User: The target is a bacterial fructosamine-3-kinase.

Target sequence: MNTVKLTKILGEEPLSMSSVGGGCIADSQIIATRSGKKYFLKQGFSNGMFEKEANGLRELASADVIRVPEVIHTSKDCLIIEYIKNGSKKKDFFEYFGHKLALLHQRTAEGYGFFEDNFIGSTPQINLASEEEKNNWPLFYWNKRILYQFRLAEKNGYADKTLTSLISKLESVLEDILSAGAEPPALLHGDLWGGNYMVDESGSPVLIDPAVYYGHREADLAMTKLFGGFSEDFYRAYQQTYPLKAGASEREPAYLLYHVLNHLNLFGSGYYGQAIQLLRKLTKK

Starting minibinder: MKPYQFIFENFDSPKDAFKALIFNAEKLLRYLENIKSEKLSAEEKAEQIKSVKEQLEILREMLKKQ

Predicted complex (target, then binder):
Amino acid sequence: MNTVKLTKILGEEPLSMSSVGGGCIADSQIIATRSGKKYFLKQGFSNGMFEKEANGLRELASADVIRVPEVIHTSKDCLIIEYIKNGSKKKDFFEYFGHKLALLHQRTAEGYGFFEDNFIGSTPQINLASEEEKNNWPLFYWNKRILYQFRLAEKNGYADKTLTSLISKLESVLEDILSAGAEPPALLHGDLWGGNYMVDESGSPVLIDPAVYYGHREADLAMTKLFGGFSEDFYRAYQQTYPLKAGASEREPAYLLYHVLNHLNLFGSGYYGQAIQLLRKLTKK
Amino acid sequence: MKPYQFIFENFDSPKDAFKALIFNAEKLLRYLENIKSEKLSAEEKAEQIKSVKEQLEILREMLKKQ
């Protein structure tokens, strides 16, 4: 991105651009302008993933519940968003966060999925759904989440006879596992783990790097548990604001399984054991 | 069948796909290494750290071949 383009987009001349050290998927820079405003620039890919990220941020912003960076500009090959200055967590950070996530999950849509496919990290996430899938959460979850990841595992060479047999058994019971918890399609972050939020200058949470779709809210909660780092205050405040239906603990392995299969496909056989453990728990008889 | 073929179809080059995969792995590794763990989660975190580190080595070697 050259200075002429940036000036046109921002409406003022950039004075400095400094690289963000380590941990950015793209060539990421903090842009400071003459007025003292700062922006965050992502570039380095031309595959449209930045436009998908922008649409996810806009969808989360529309609920007006938890702060997300404002989208300033996006194209096939770049994203410019609001700069978020890091702060320290307030004493009640996780209580506030759990409450606000519960409010976010009260934003609903008419059908499961999203108007477009997007990305969860670097993996495609399939959100375009048939009319039947839009109205049937177990069917959507099976076809667009579990079966999709299992087919990737087959292509990557991780699907042995044991995994394949357990996935086949899951197909026959998944509707029973998920149906009693069925709820209207809720707005999800889609990839909410400890690396996908920031703490702003006021000590409040900011959601970043979403993989947005409308689905069952327990899927978002499952992801907060996969790598840890969310406190009991978070879950307690969530439960107080928007209580889960009975059986949530029995459904949770199904929602963890999507992410564990995705990590199997990205990071290899070290996640195979976790996938098998979850599947055995789900297919136990 | 080749590992990561499904991801390569969504990037302009295999090199870009490997860079994205490495970035995501490094992000997760830094998180796992820096969070304070409770006793039970410490063992699970150690296994995840080991798995991510092993895959990072593979991805870096594959990137070098591009």
């Amino acid at each position: 991105m050259n200075t002429v383009k940036l000036t046109k987009i921002l409406g003022e001349e950039p004075l400095s651009m400094s690289s963000v050290g380590g941990g950015c998927i793209a060539d990421s820079q903090i842009i400071a302008t003459r007025s003292g405003k700062k922006y965050f620039l992502k570039q380095g890919f031309s595959n449209g993933m930045f436009e998908k990220e922008a649409n996810g941020l806009r969808e989360l912003a529309s609920a007006d519940v938890i702060r997300v960076p404002e989208v300033i500009h996006t194209s096939k090959d770049c994203l410019i968003i609001e700069y978020i200055k890091n702060g320290s967590k307030k004493k009640d950070f996780f209580e506030y966060f759990g409450h606000k996530l519960a409010l976010l999950h009260q934003r609903t849509a008419e059908g499961y999925g999203f108007f477009e496919d997007n990305f969860i990290g670097s993996t495609p996430q399939i959100n375009l759904a048939s009319e039947e899938e839009k109205n049937n959460w177990p069917l959507f979850y099976w076809n667009k989440r579990i079966l999709y990841q299992f087919r990737l595992a087959e292509k990557n060479g991780y699907a042995d006879k044991t995994l394949t047999s357990l996935i086949s058994k899951l197909e026959s019971v998944l509707e029973d596992i998920l149906s009693a918890g069925a709820e209207p399609p809720a707005l999800l972050h889609g990839d909410l783990w400890g690396g996908n939020y920031m703490v702003d200058e006021s000590g409040s949470p900011v959601l970043i790097d979403p993989a947005v779709y409308y689905g069952h809210r327990e899927a978002d909660l499952a992801m907060t548990k996969l790598f840890g780092g969310f406190s009991e205050d978070f879950y307690r405040a969530y439960q107080q604001t928007y209580p889960l239906k009975a059986g949530a603990s029995e459904r949770e392995p199904a929602y963890l399984l999507y992410h564990v299969l995705n990590h199997l496909n990205l990071f290899g056989s070290g996640y195979y054991g976790q996938a098998i453990q979850l599947l055995r728990k789900l297919t136990k008889k | 069948m080749k590992p990561y073929q499904f991801i390569f179809e969504n990037f302009d080059s295999p090199k870009d796909a490997f860079k994205a995969l490495i970035f995501n792995a490094e992000k997760l590794l830094r998180y796992l290494e820096n969070i304070k763990s409770e006793k039970l989660s410490a063992e699970e975190k150690a296994e995840q750290i080991k798995s991510v580190k092993e895959q990072l080595e593979i991805l870096r070697e594959m990137l070098k071949k591009q």

Expert: All structures and effects on binding here are computed predictions, plausible but not measured.

User: What do Ala20Lys, Phe23His, Lys36Ile and Gln48Asn do to the binder?

Expert: They are predicted to be neutral, so the starting design remains the template, the best design so far. His23 loses phenylalanine's packing on target Cys24 and Ile25. The shorter Asn48 leaves target Phe227 but hydrogen-bonds to Tyr271 and Gln274, so gains may offset losses.

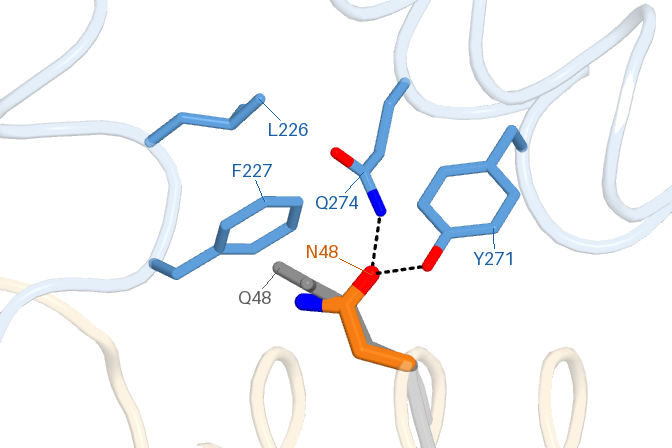
Gln48Asn near target Phe227, Tyr271 and Gln274, with the old side chain gray, the new one orange and target residues blue. Dashes in these pictures mark polar contacts in a single prediction; the description keeps to bonds found in a majority of the models.

User: What about Tyr4Trp and Ala25Met?

Expert: This pair is also predicted to be neutral and is not kept. Position 4 loses its backbone hydrogen bond to target Asn156, while binder Pro3 gains packing on target Leu266 through Gly268. Met25 rests on target Phe267 as alanine does, with no evident benefit from its length.

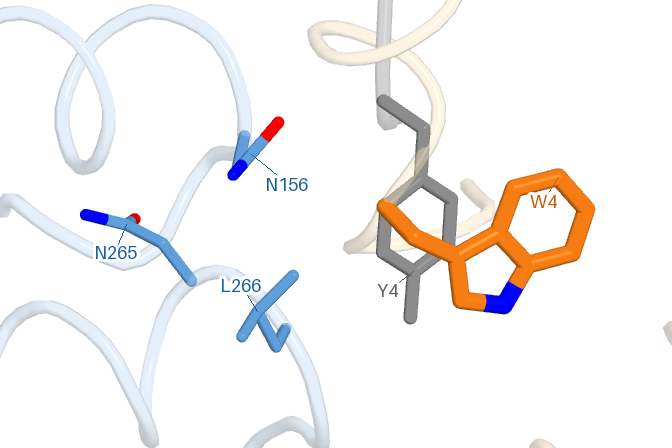
Tyr4Trp beside target Asn156, Asn265 and Leu266.

User: And Ala20Leu, Leu21Ala, Ala25Val and Lys27Glu?

Expert: The variant is predicted to be strongly deleterious, with no reliable placement on the target. The template's Lys27 lies against target Trp193, hydrogen-bonds to Gly195 and Asn196, and forms a salt bridge with Asp209. Glutamate would face that aspartate with a like charge, a likely cause, though the other changes may contribute.

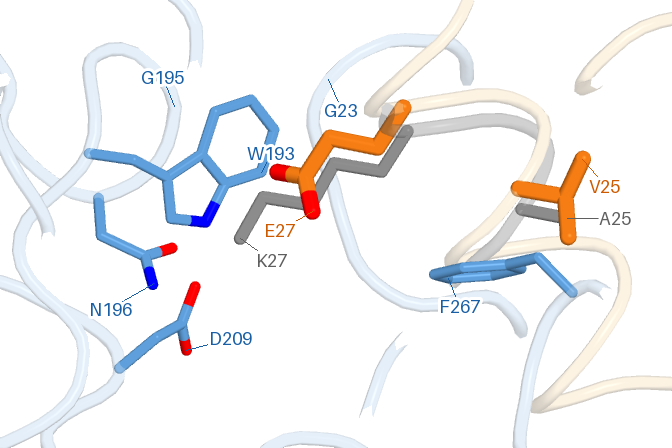
Lys27Glu and Ala25Val with target Trp193, Asn196, Asp209 and Phe267.

User: How do Asn10Gln, Arg30Thr, Ser37Thr and Lys39Ala fare?

Expert: They are predicted to be beneficial, and this variant becomes the template. Gln10 keeps asparagine's contacts with target Asn47, Phe119 and Pro124, while the other new residues at most graze the target. Elsewhere, binder Phe11 gains packing on target Met49, and binder Gln48 hydrogen-bonds to target Tyr271 and Gln274. The benefit may be indirect, and no single change can be credited.

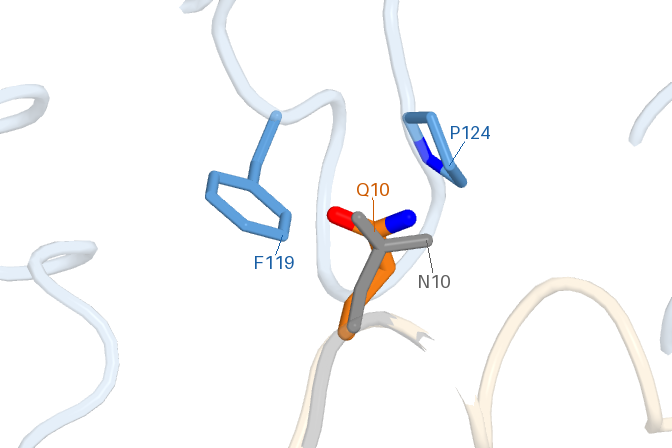
Asn10Gln beside target Phe119 and Pro124.

User: What happens with Gln10Arg, Ala20Lys, Phe23His and Gln55Ala?

Expert: The effect is predicted to be neutral, leaving the template unchanged. Arg10 and Ala55 preserve the existing contacts. Lys20 reaches beyond target Phe45 to Met49 and Ser122, perhaps compensating as His23 lets go of the target loop from Gly23 to Ile25.

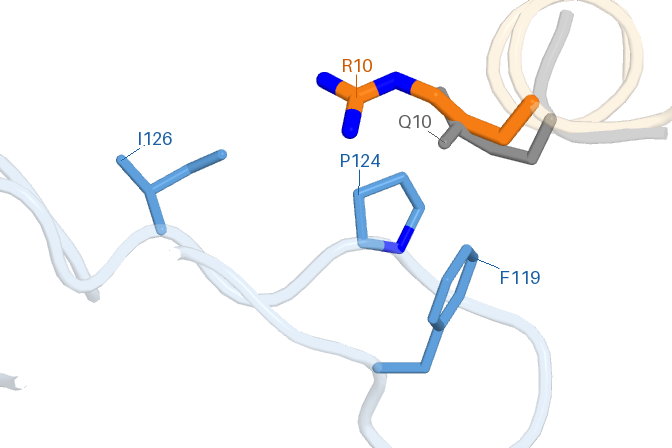
Gln10Arg with target Phe119, Pro124 and Ile126.

User: What about Lys27Ser, Leu28Lys, Thr37His and Val52Ile?

Expert: Together they are predicted to be strongly deleterious. Ser27 is too short to keep lysine's salt bridge and hydrogen bonds. Lys28 gains a hydrogen bond to target His263, but brings a charge among Trp193, Phe227 and Phe267, where leucine offers a nonpolar surface. Either change could explain the loss.

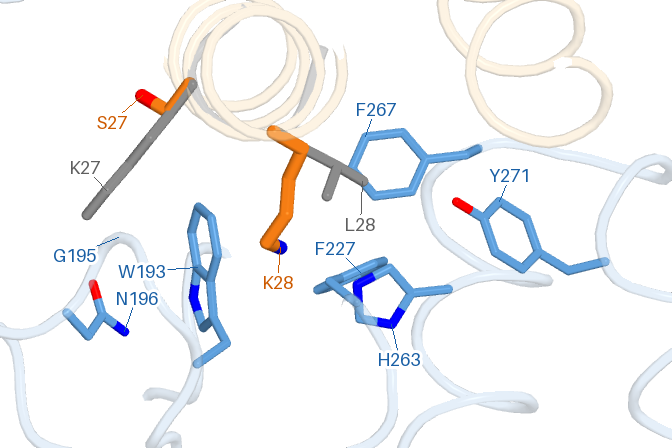
Leu28Lys and Lys27Ser among target Trp193, Asn196, Phe227, His263 and Phe267.

User: And Pro3His, Phe6Tyr, Phe11Gln and Thr37Leu?

Expert: This set is predicted to be neutral and is left behind. His3 adds hydrogen bonds to target Tyr158 and Asn265, and Tyr6 packs as phenylalanine does. The polar Gln11 hydrogen-bonds to target Asn47 but gives up nonpolar contact with Phe45 and Met49, possibly cancelling the gains.

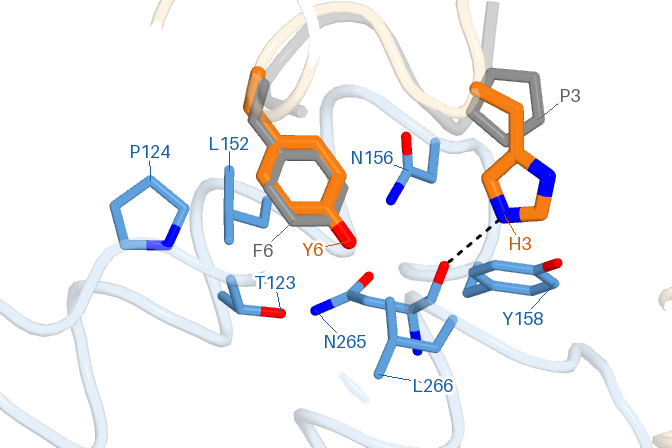
Phe6Tyr and Pro3His near target Pro124, Leu152, Tyr158 and Asn265.

User: What comes of Asp16Glu, Ala20Ile, Asn24Asp and Lys36Val?

Expert: The combination is predicted to be beneficial and becomes the template. Where Ala20 meets only target Phe45, the larger Ile20 also reaches Ile25, Met49 and Ser122. Asp24 retains a hydrogen bond to target Ser122, adds one to its backbone and touches Phe267. Glu16 stays on target Phe45 and Val36 makes no lasting contact, so better filling at 20 and polar pairing at 24 seem the likeliest contributors.

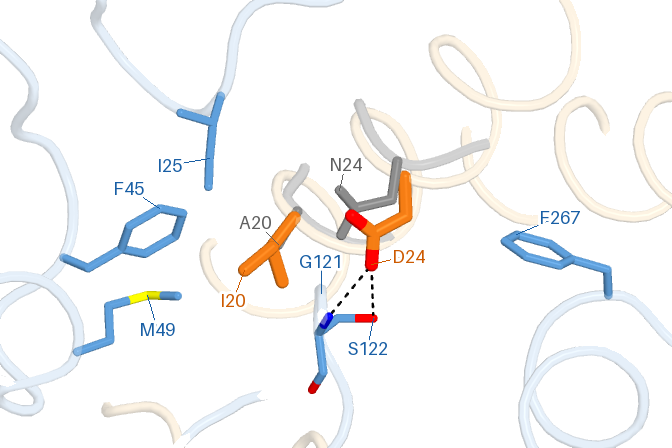
Ala20Ile and Asn24Asp with target Ile25, Phe45, Met49 and Ser122.

User: How about Ile7Trp, Phe23Val, Glu44Asn and Val52Tyr?

Expert: These are predicted to be strongly deleterious. Trp7 and Tyr52 gain hydrogen bonds to target Ser122 and Tyr271, respectively, but Val23 holds only Ile25 of its target loop. Binder Tyr4 also loses target Leu266, and binder Gln10 loses target Phe119, suggesting that the bulky new rings disturb the fit.

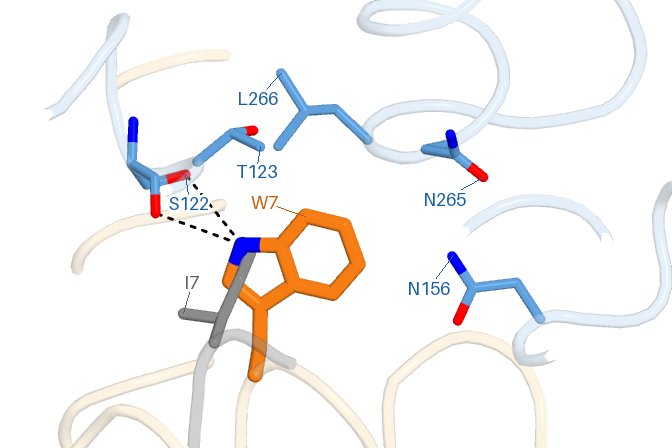
Ile7Trp near target Ser122, Asn265 and Leu266.

User: What do Gln10Arg and Leu40Phe do?

Expert: The pair is predicted to be deleterious. Arg10 again keeps glutamine's contacts. Phe40 settles on target Phe227, which leucine only brushes, while binder Leu32, Thr37 and Ala39 all lose their hold on it. The new ring may displace useful neighbours.

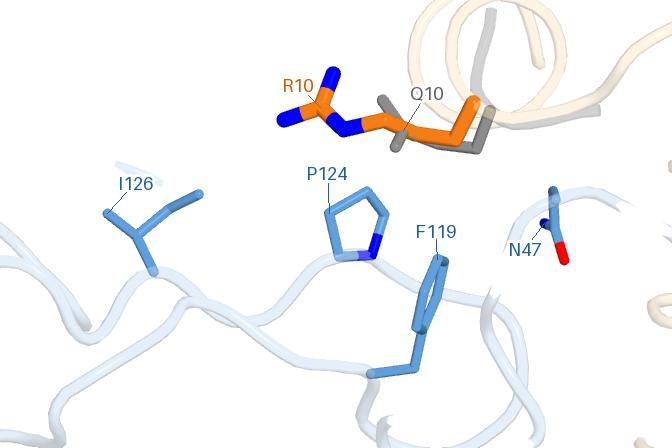
Gln10Arg beside target Asn47, Phe119 and Pro124.

User: And Phe6Ile with Ile35Phe?

Expert: This variant is predicted to be deleterious too. Phe6 spans target Thr123, Pro124 and Leu152, whereas Ile6 reaches only Leu152. Position 35 loses just a marginal touch on target Phe227, so the missing flat ring at 6 is the likelier cause.

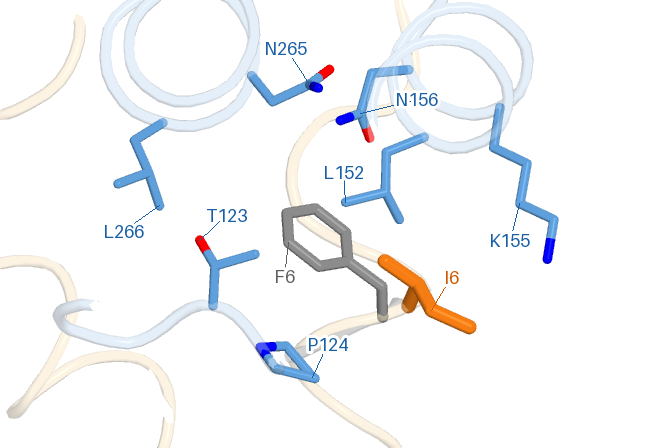
Phe6Ile with target Thr123, Pro124 and Leu152.

User: What about Lys2Arg, Phe6Leu, Glu16Asp and Asp24Pro?

Expert: They are predicted to be strongly deleterious, and no dependable bound arrangement emerges. Proline at 24 probably distorts the binder's second helix and cannot supply aspartate's hydrogen bonds to target Ser122. Removing the ring at 6 may add to the cost.

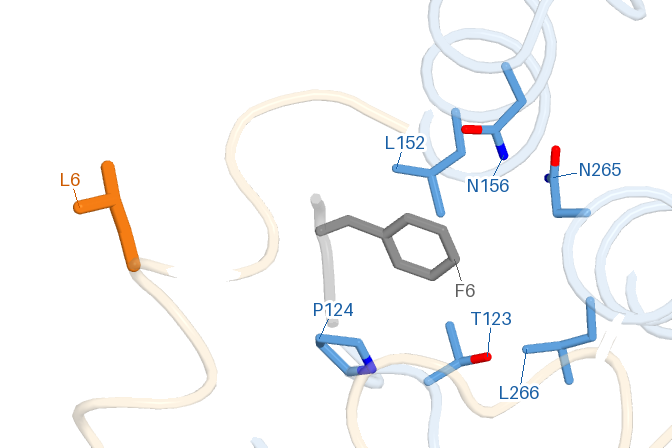
Phe6Leu laid onto the template's pose, near target Thr123, Pro124 and Leu152.

User: How do Ile7Leu, Glu16Leu, Glu26Arg and Tyr31Leu fare?

Expert: This set is also predicted to be strongly deleterious, with a placement too uncertain to show new contacts. The template's Tyr31 lies against target Trp193, Gly194 and Phe227 and hydrogen-bonds to the Gly228 backbone. Leucine lacks both ring and hydroxyl, making that change a plausible but unproven cause.

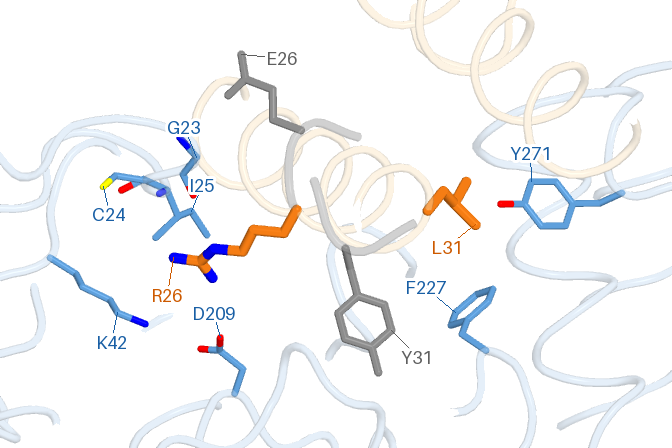
Tyr31Leu and Glu26Arg laid onto the template's pose, with target Gly23, Asp209 and Phe227.

User: What happens with Glu16Phe and Gln48Ile?

Expert: The result is predicted to be neutral, so the template stands. Phe16 spreads from target Phe45 onto Gly44, Ser46, Met49 and Phe50, but binder Phe11 loses that same Phe45. Ile48 keeps target Tyr271 yet cannot hydrogen-bond to Gln274. Contacts appear to be traded without net gain.

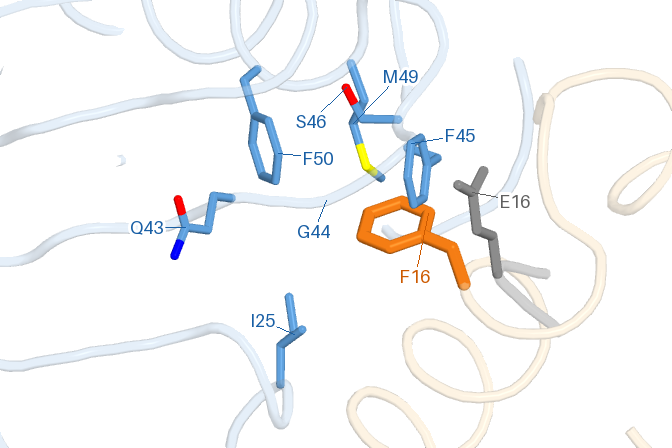
Glu16Phe among target Gly44, Phe45, Ser46, Met49 and Phe50.

User: And Phe23Ile, Ala25Asp, Thr37Leu and Ser51Thr?

Expert: The variant is predicted to be strongly deleterious. Asp25 sets a charge against target Phe267, probably a poor match for a ring that accepts alanine or methionine. Ile23 loses target Gly23 and Cys24, and positions 37 and 51 lose hydrogen bonds to the target backbone, so the damage may be shared.

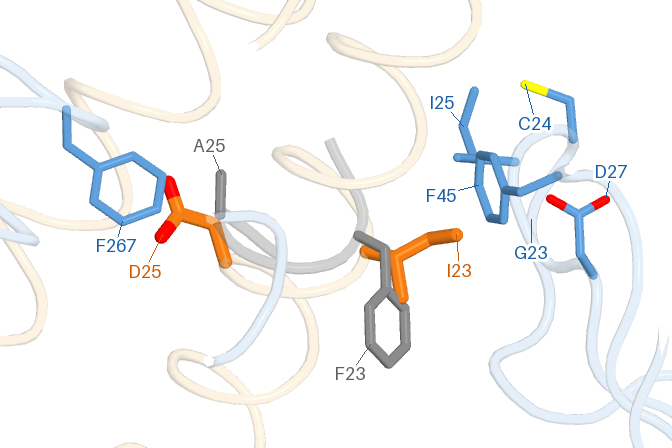
Phe23Ile and Ala25Asp near target Gly23, Cys24, Ile25 and Phe267.

User: What about Pro3Leu and Ile7Val?

Expert: These changes are predicted to be beneficial and enter the template. Leu3 extends proline's packing from target Asn156 to Tyr158, and the backbone hydrogen bond to Asn156 passes to binder Tyr4. The smaller Val7 stays on target Ser122, while binder Phe6 gains target Leu266. The binder's N-terminal segment may sit more snugly, though neither change is tested alone.

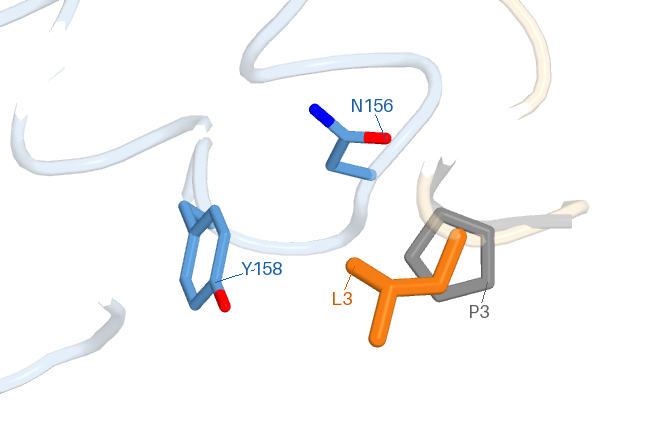
Pro3Leu beside target Asn156 and Tyr158.

User: Which design is best overall?

Expert: That last variant, which is predicted to be far better than the start. It carries Pro3Leu, Ile7Val, Asn10Gln, Asp16Glu, Ala20Ile, Asn24Asp, Arg30Thr, Lys36Val, Ser37Thr and Lys39Ala.

Final sequence: MKLYQFVFEQFDSPKEAFKILIFDAEKLLTYLENIVTEALSAEEKAEQIKSVKEQLEILREMLKKQ

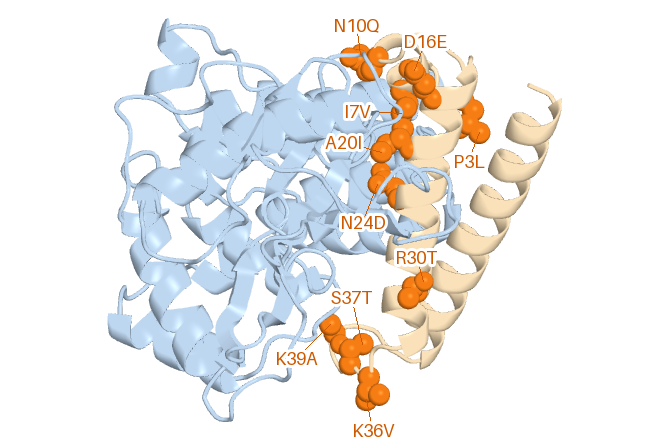
The final complex, with the target pale blue, the binder pale orange and side chains that differ from the start as orange spheres.

User: What does this target want from a binder?

Expert: The predictions favor an interface centred on the binder's second helix: nonpolar Ile20 against target Phe45 and Met49, hydrogen-bonding Asp24 at target Ser122, and positive Lys27 opposite target Asp209. Nonpolar Leu28 and aromatic Tyr31 cover target Trp193 and Phe227. Around that core, they favor leucine at binder position 3, an aromatic ring at 6, a compact side chain at 7, and small hydroxyl residues, Thr37 and Ser51, that reach the target backbone.

They disfavor losing Lys27 or Tyr31, charges at 25 or 28, proline at 24, beta-branched residues at 23, and bulky rings at 7, 40 or 52. Because every variant combines changes, each of these preferences remains an inference.